# Designing a nanobody against a FeoA domain protein

The target is a FeoA domain protein from Planctomycetaceae: MRTLRQLGRGETGTVVEVRGEDAVAIRLMEMGITEGESMTFRGAAPLGDPLEFLLRGYHLSLRASEADRVVISES

The starting nanobody, numbered sequentially like the target: QVQLQESGGGLVQAGGSLRLSCAASGTTYSFYMMGWYRQAPGKEREFVAAIDDDGIPNYADSVKGRFTISRDNAKNTVYLQMNSLKPEDTAVYYCAVQDDVSTGVPGDLYWGQGTQVTVSS

All structures and binding effects described here are computed, and none has been measured.

## CDR1 and CDR3

Design 1, Y32Q + A96W + G104F, gives a large predicted loss. In the starting nanobody, Tyr32 hydrogen-bonds to the target's Asp49 and packs against Asp49, Pro50 and Arg63. Binder Ala96 rests on target Leu47, while binder Gly104 only grazes the target. The variant cannot be placed reliably, and the three swaps cannot be judged separately here.

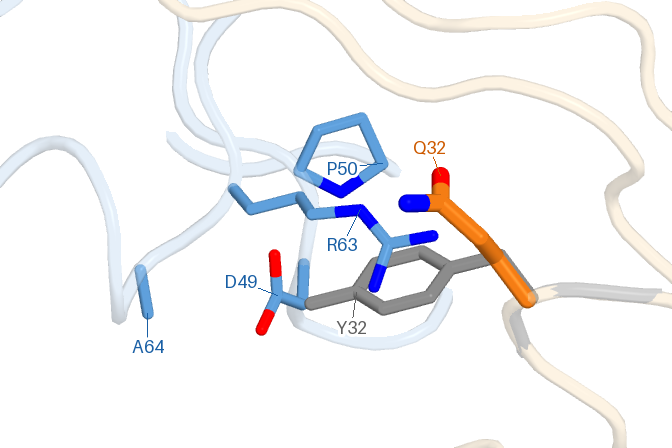
Y32Q laid onto the parent's pose, with the old side chain gray, the new one orange and target Asp49, Pro50 and Arg63 blue. Each close-up shows one of several predicted models, with close polar atoms joined by dashes; some don't hold up in repeat predictions, and the text doesn't count them.

In design 2, L109T, predicted binding is reduced. Leu109 in CDR3 lies against the target's Pro46. The variant has no dependable pose, but the shorter, more polar threonine probably covers the proline ring less well.

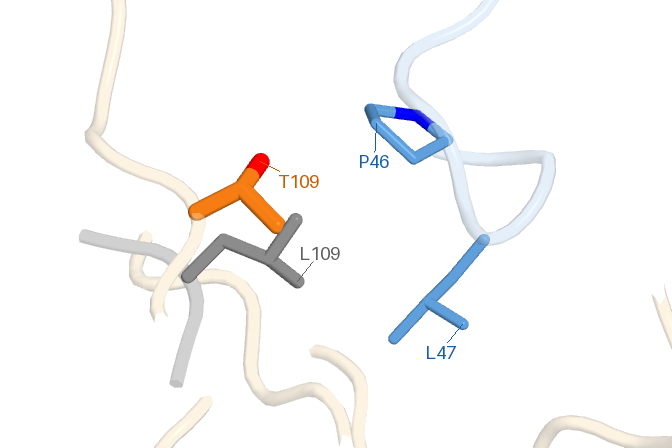
L109T beside target Pro46 and Leu47.

With G104N, design 3, computed binding goes down. Binder Gly104 brushes target Met31, His59, Leu60 and Ser61. Adding a side chain may restrict the loop, though the variant's placement is too uncertain to tell.

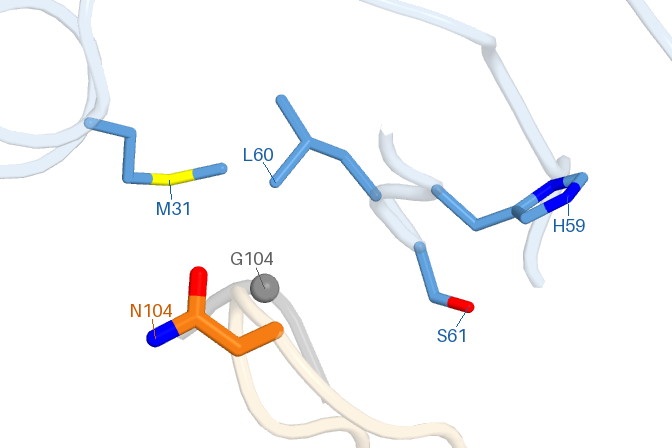
G104N near target Met31, His59, Leu60 and Ser61.

Design 4, P106A, brings a predicted gain. Pro106 in CDR3 packs against the target's Ser61, whereas alanine only skims Ser61 and Pro50. Lighter contact does not explain the gain; removing proline's rigid ring may let the loop settle better along the target's strand. This design becomes the parent sequence.

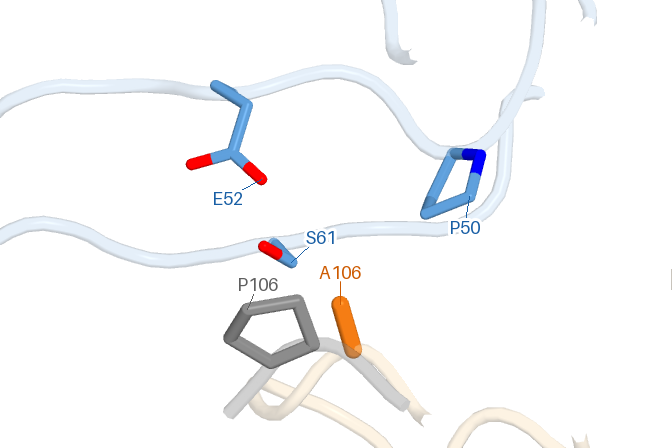
P106A with target Pro50, Glu52 and Ser61.

For design 5, G35D + S102E, predicted binding is greatly reduced. Binder Gly35 sits at the edge of target Leu47, and binder Ser102 has slight contact with target Ser61. Both swaps add negative charge, the first beside a hydrophobic side chain. No trustworthy pose emerges to show which matters.

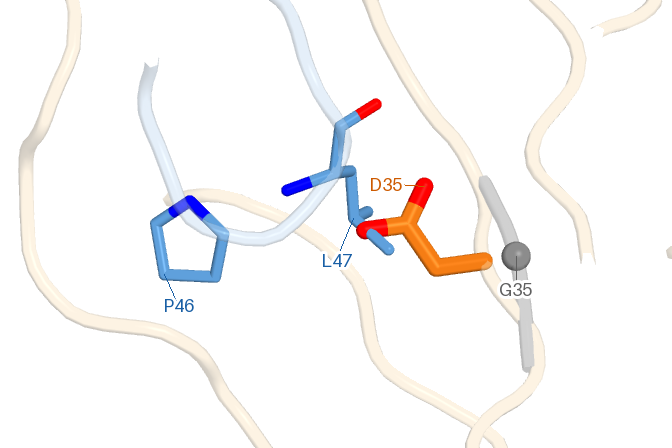
G35D laid onto the parent's pose, near target Pro46 and Leu47.

Design 6 makes A96W alone, and computed binding goes down sharply. The small Ala96 joins the binder's Met33, Tyr37, Phe47 and Ala50 in surrounding target Leu47. Tryptophan, which yields no reliable complex, probably fills the space that the leucine needs. This swap could by itself account for the loss in design 1.

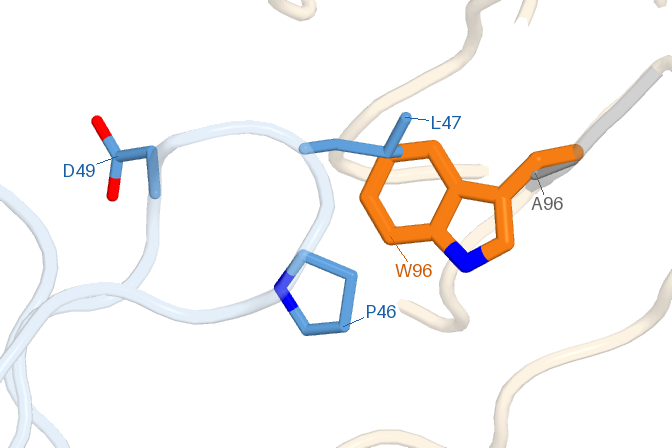
A96W laid onto the parent's pose, with target Pro46, Leu47 and Asp49.

## CDR2 and the CDR3 loop

In design 7, D52S + T103R, predicted binding is improved. Binder position 52 has no lasting target contact as either aspartate or serine. In CDR3, Thr103 packs against the target's Met31, which arginine only grazes. The contacts do not explain the gain, and neither swap can be credited alone. Both join P106A in the parent sequence.

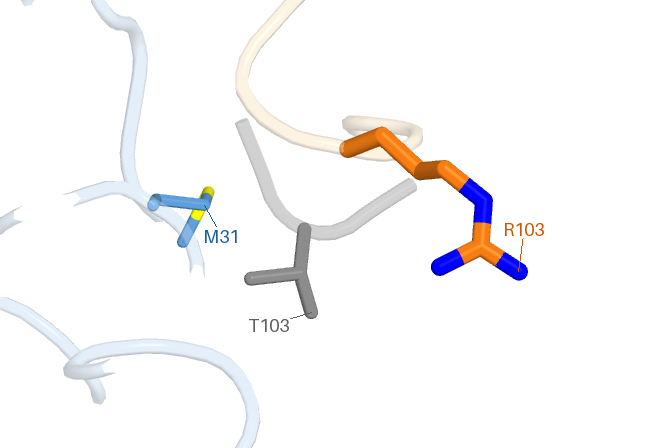
T103R near target Met31, with the old binder laid onto the new pose.

Design 8, Y32E + A96S + L109F, produces a large predicted loss. Glutamate replaces the binder's tyrosine next to target Asp49, where like charges could repel. Serine adds polarity beside target Leu47, and phenylalanine changes the shape that meets target Pro46. With no credible pose, any of these could be responsible.

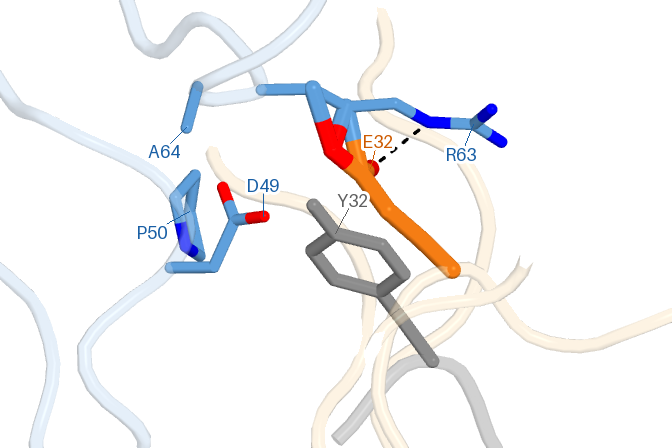
Y32E with target Asp49, Pro50 and Arg63.

Computed binding goes down in design 9, A96G + R103M + G104N. Binder Gly96 keeps only a trace of alanine's contact with target Leu47, and binder Met103 loses arginine's light touch on target Met31. By now the parent's Gly104 forms a backbone-to-backbone hydrogen bond with target Ser61. Asn104 retains it and adds packing against target Met31 and Leu60.

Elsewhere, binder Ala106 gains a backbone hydrogen bond to target Ser61 and binder Leu109 reaches target Leu47, but binder Gln98 leaves target Pro50. New contacts therefore do not guarantee a predicted gain. The thinner packing at positions 96 and 98 may outweigh them, and G104N was also unfavorable alone.

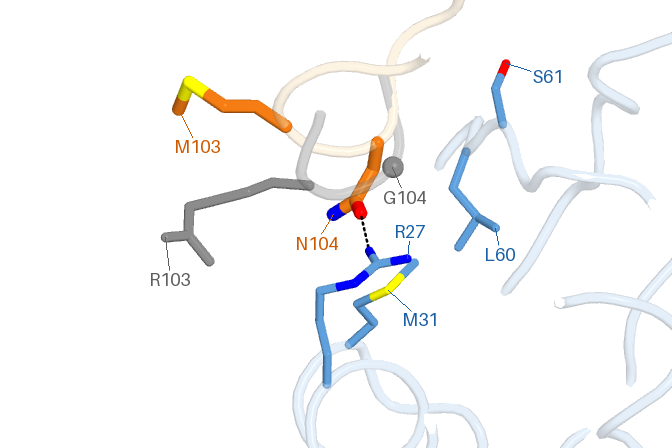
G104N and R103M with target Arg27, Met31, Leu60 and Ser61.

Design 10 combines D53N + V97I + L109N, and predicted binding is strongly reduced. Asp53 in CDR2 forms a salt bridge with target Arg63, which neutral asparagine cannot reproduce. Binder Val97 makes only marginal contact with target Leu47, while L109N again puts a polar group by target Pro46. The pose is unreliable, so the lost charge and lost hydrophobic cover both remain possible causes.

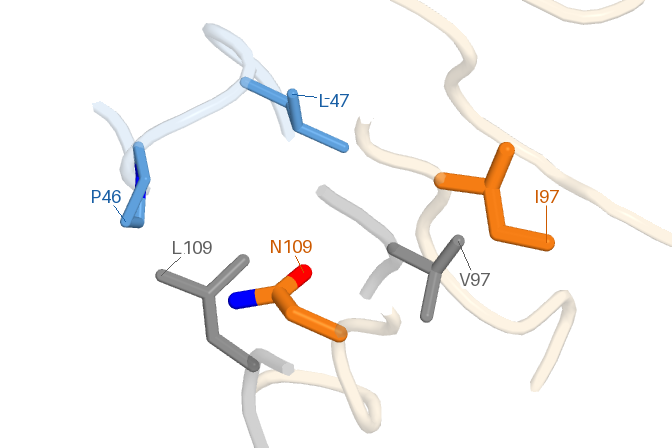
L109N and V97I near target Pro46 and Leu47.

## Around the target's Leu47 to Pro50 loop and Ser61 strand

With design 11, Y32P + M33K, comes a large predicted loss. Proline removes the binder's aromatic contact with target Asp49, Pro50 and Arg63, and constrains the CDR1 backbone. Binder Met33 packs against target Leu47 and Asp49; lysine might pair with the aspartate, but would also bring charge near the leucine. The model finds no convincing arrangement, and the effects cannot be separated.

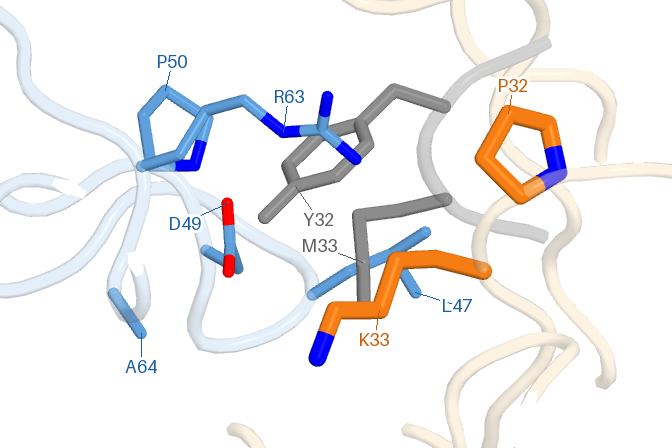
Y32P and M33K with target Leu47, Asp49, Pro50 and Arg63.

Design 12, V105I, leaves predicted binding essentially unchanged. Valine and isoleucine at this CDR3 position both just brush the target's Ser61, so the extra carbon apparently finds little to do. The parent sequence keeps valine.

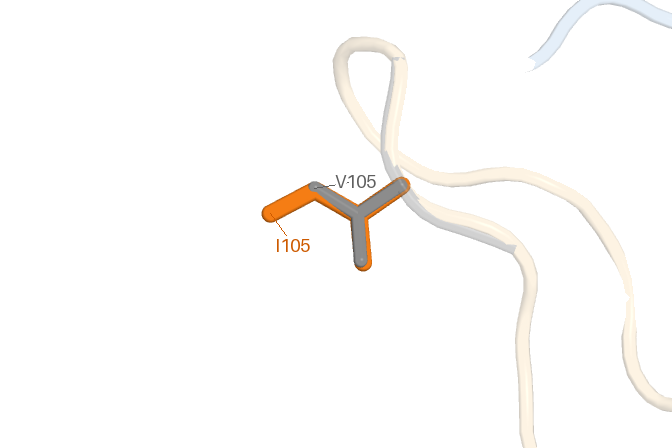
V105I, with no target residue close enough to be drawn.

In design 13, Y32R, computed binding goes down steeply. Binder Tyr32 spans an acid, a proline and a base on the target: Asp49, Pro50 and Arg63. Arginine could in principle pair with Asp49, yet no dependable pose results. Repulsion from Arg63 and poorer packing on Pro50 are plausible reasons.

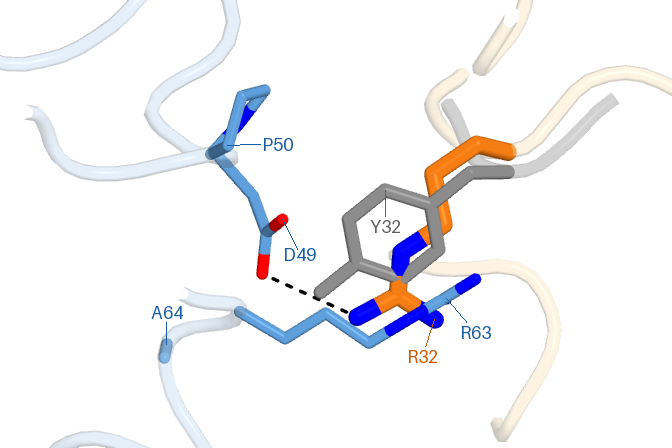
Y32R with target Asp49, Pro50 and Arg63.

G35D alone, design 14, causes a large predicted loss. Binder Gly35 scarcely contacts target Leu47, but its lack of a side chain may be what leaves the leucine room. Aspartate would bring bulk and charge into that hydrophobic space, and the variant cannot be positioned with confidence. The loss in design 5 thus need not involve S102E.

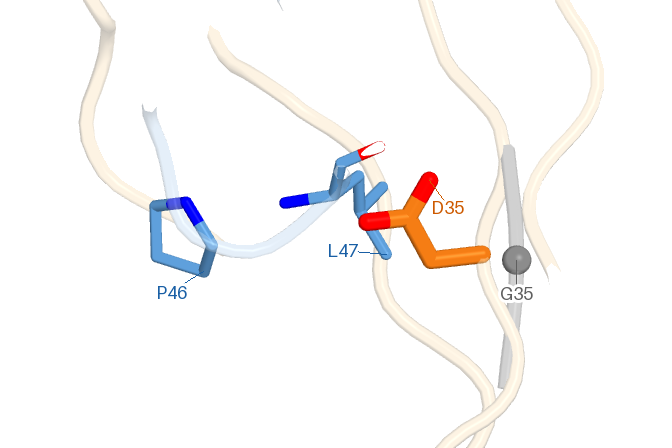
G35D laid onto the parent's pose, beside target Pro46 and Leu47.

Predicted binding is improved in design 15, S30I + Y32M + S102L. Binder Met32 gives up tyrosine's hydrogen bond to target Asp49 but still packs against Asp49, Pro50 and Arg63. This suggests that uncharged packing matters more here than the bond. Binder positions 30 and 102 make no persistent target contact before or after, while binder Val101 newly reaches target Leu62. The gain cannot be assigned to one swap, and all three enter the parent sequence.

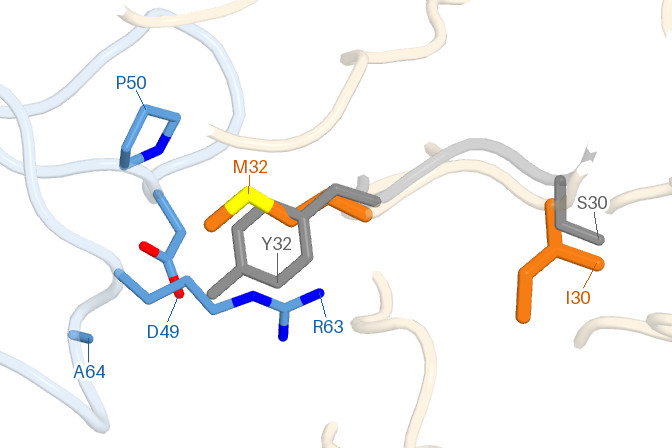
Y32M and S30I, with target Asp49, Pro50 and Arg63.

For design 16, A50I, computed binding goes down a long way. Ala50 in CDR2 packs against target Leu47. Isoleucine is also hydrophobic, but gives no reliable pose, probably because its branched side chain crowds the leucine, as tryptophan seems to at binder position 96.

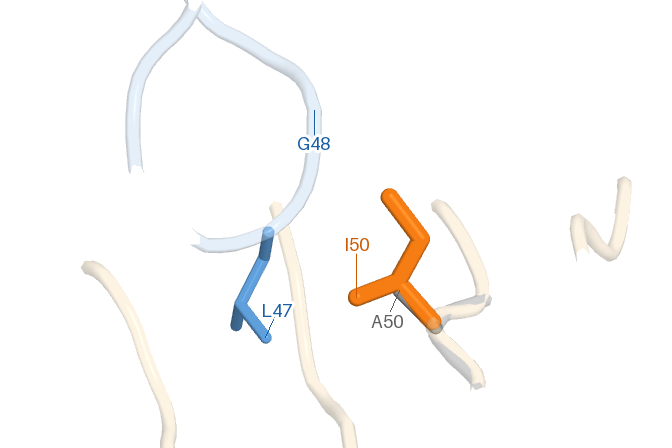
A50I laid onto the parent's pose, near target Leu47 and Gly48.

Design 17, D53Y + V101I, shows a large predicted loss. Tyrosine removes the charge behind binder Asp53's salt bridge with target Arg63. Isoleucine enlarges binder Val101, which already fits against target Pro50, Ser61 and Leu62. The pose is uncertain and either swap could contribute, although both designs that replace Asp53 fare poorly.

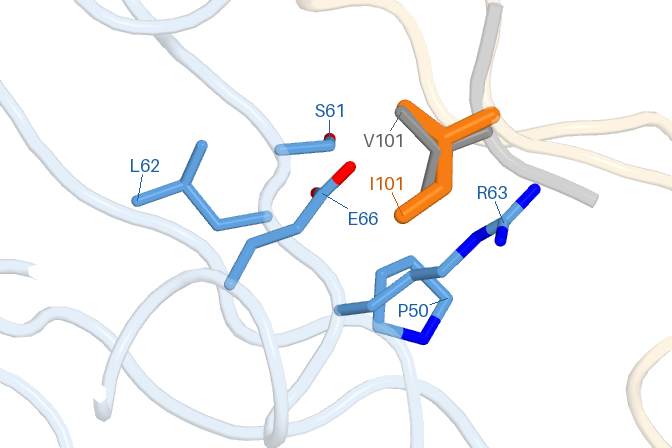
V101I with target Pro50, Ser61, Leu62 and Arg63.

## The complete interface

The best design is design 15, which carries S30I + Y32M + D52S + S102L + T103R + P106A. It has a confidently modelled interface and a large predicted gain over the starting nanobody.

Its sequence is: QVQLQESGGGLVQAGGSLRLSCAASGTTYIFMMMGWYRQAPGKEREFVAAISDDGIPNYADSVKGRFTISRDNAKNTVYLQMNSLKPEDTAVYYCAVQDDVLRGVAGDLYWGQGTQVTVSS

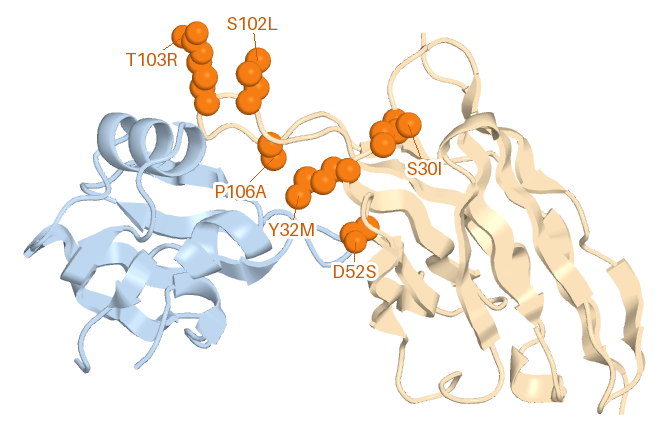
The whole final complex, with the target pale blue, the binder pale orange and side chains that differ from the start as orange spheres.

The predictions favor a largely hydrophobic pocket for the target's Pro46 and Leu47. The binder's Met33, Tyr37, Phe47 and Leu109 line it, and Tyr37 also hydrogen-bonds to the Pro46 backbone. Binder Gly35, Ala50 and Ala96 are best kept small, apparently to leave room for Leu47.

Across target Asp49, Pro50 and Arg63, they favor an uncharged packing residue at binder position 32, such as methionine or tyrosine. Binder Asp53 and Asp100 supply acidic partners for Arg63, although Asp53 was changed only alongside other swaps and Asp100 never was. In CDR3, Gln98 and Val101 cover target Pro50, Val101 extends to target Ser61 and Leu62, and Gly104 pairs with the Ser61 backbone. Alanine is preferred to proline at binder position 106.

The changes to avoid, by these predictions, are added bulk or charge around target Leu47, a charged residue at binder position 32, a short polar one at 109, asparagine at 104 and, less certainly, removal of the acid at 53.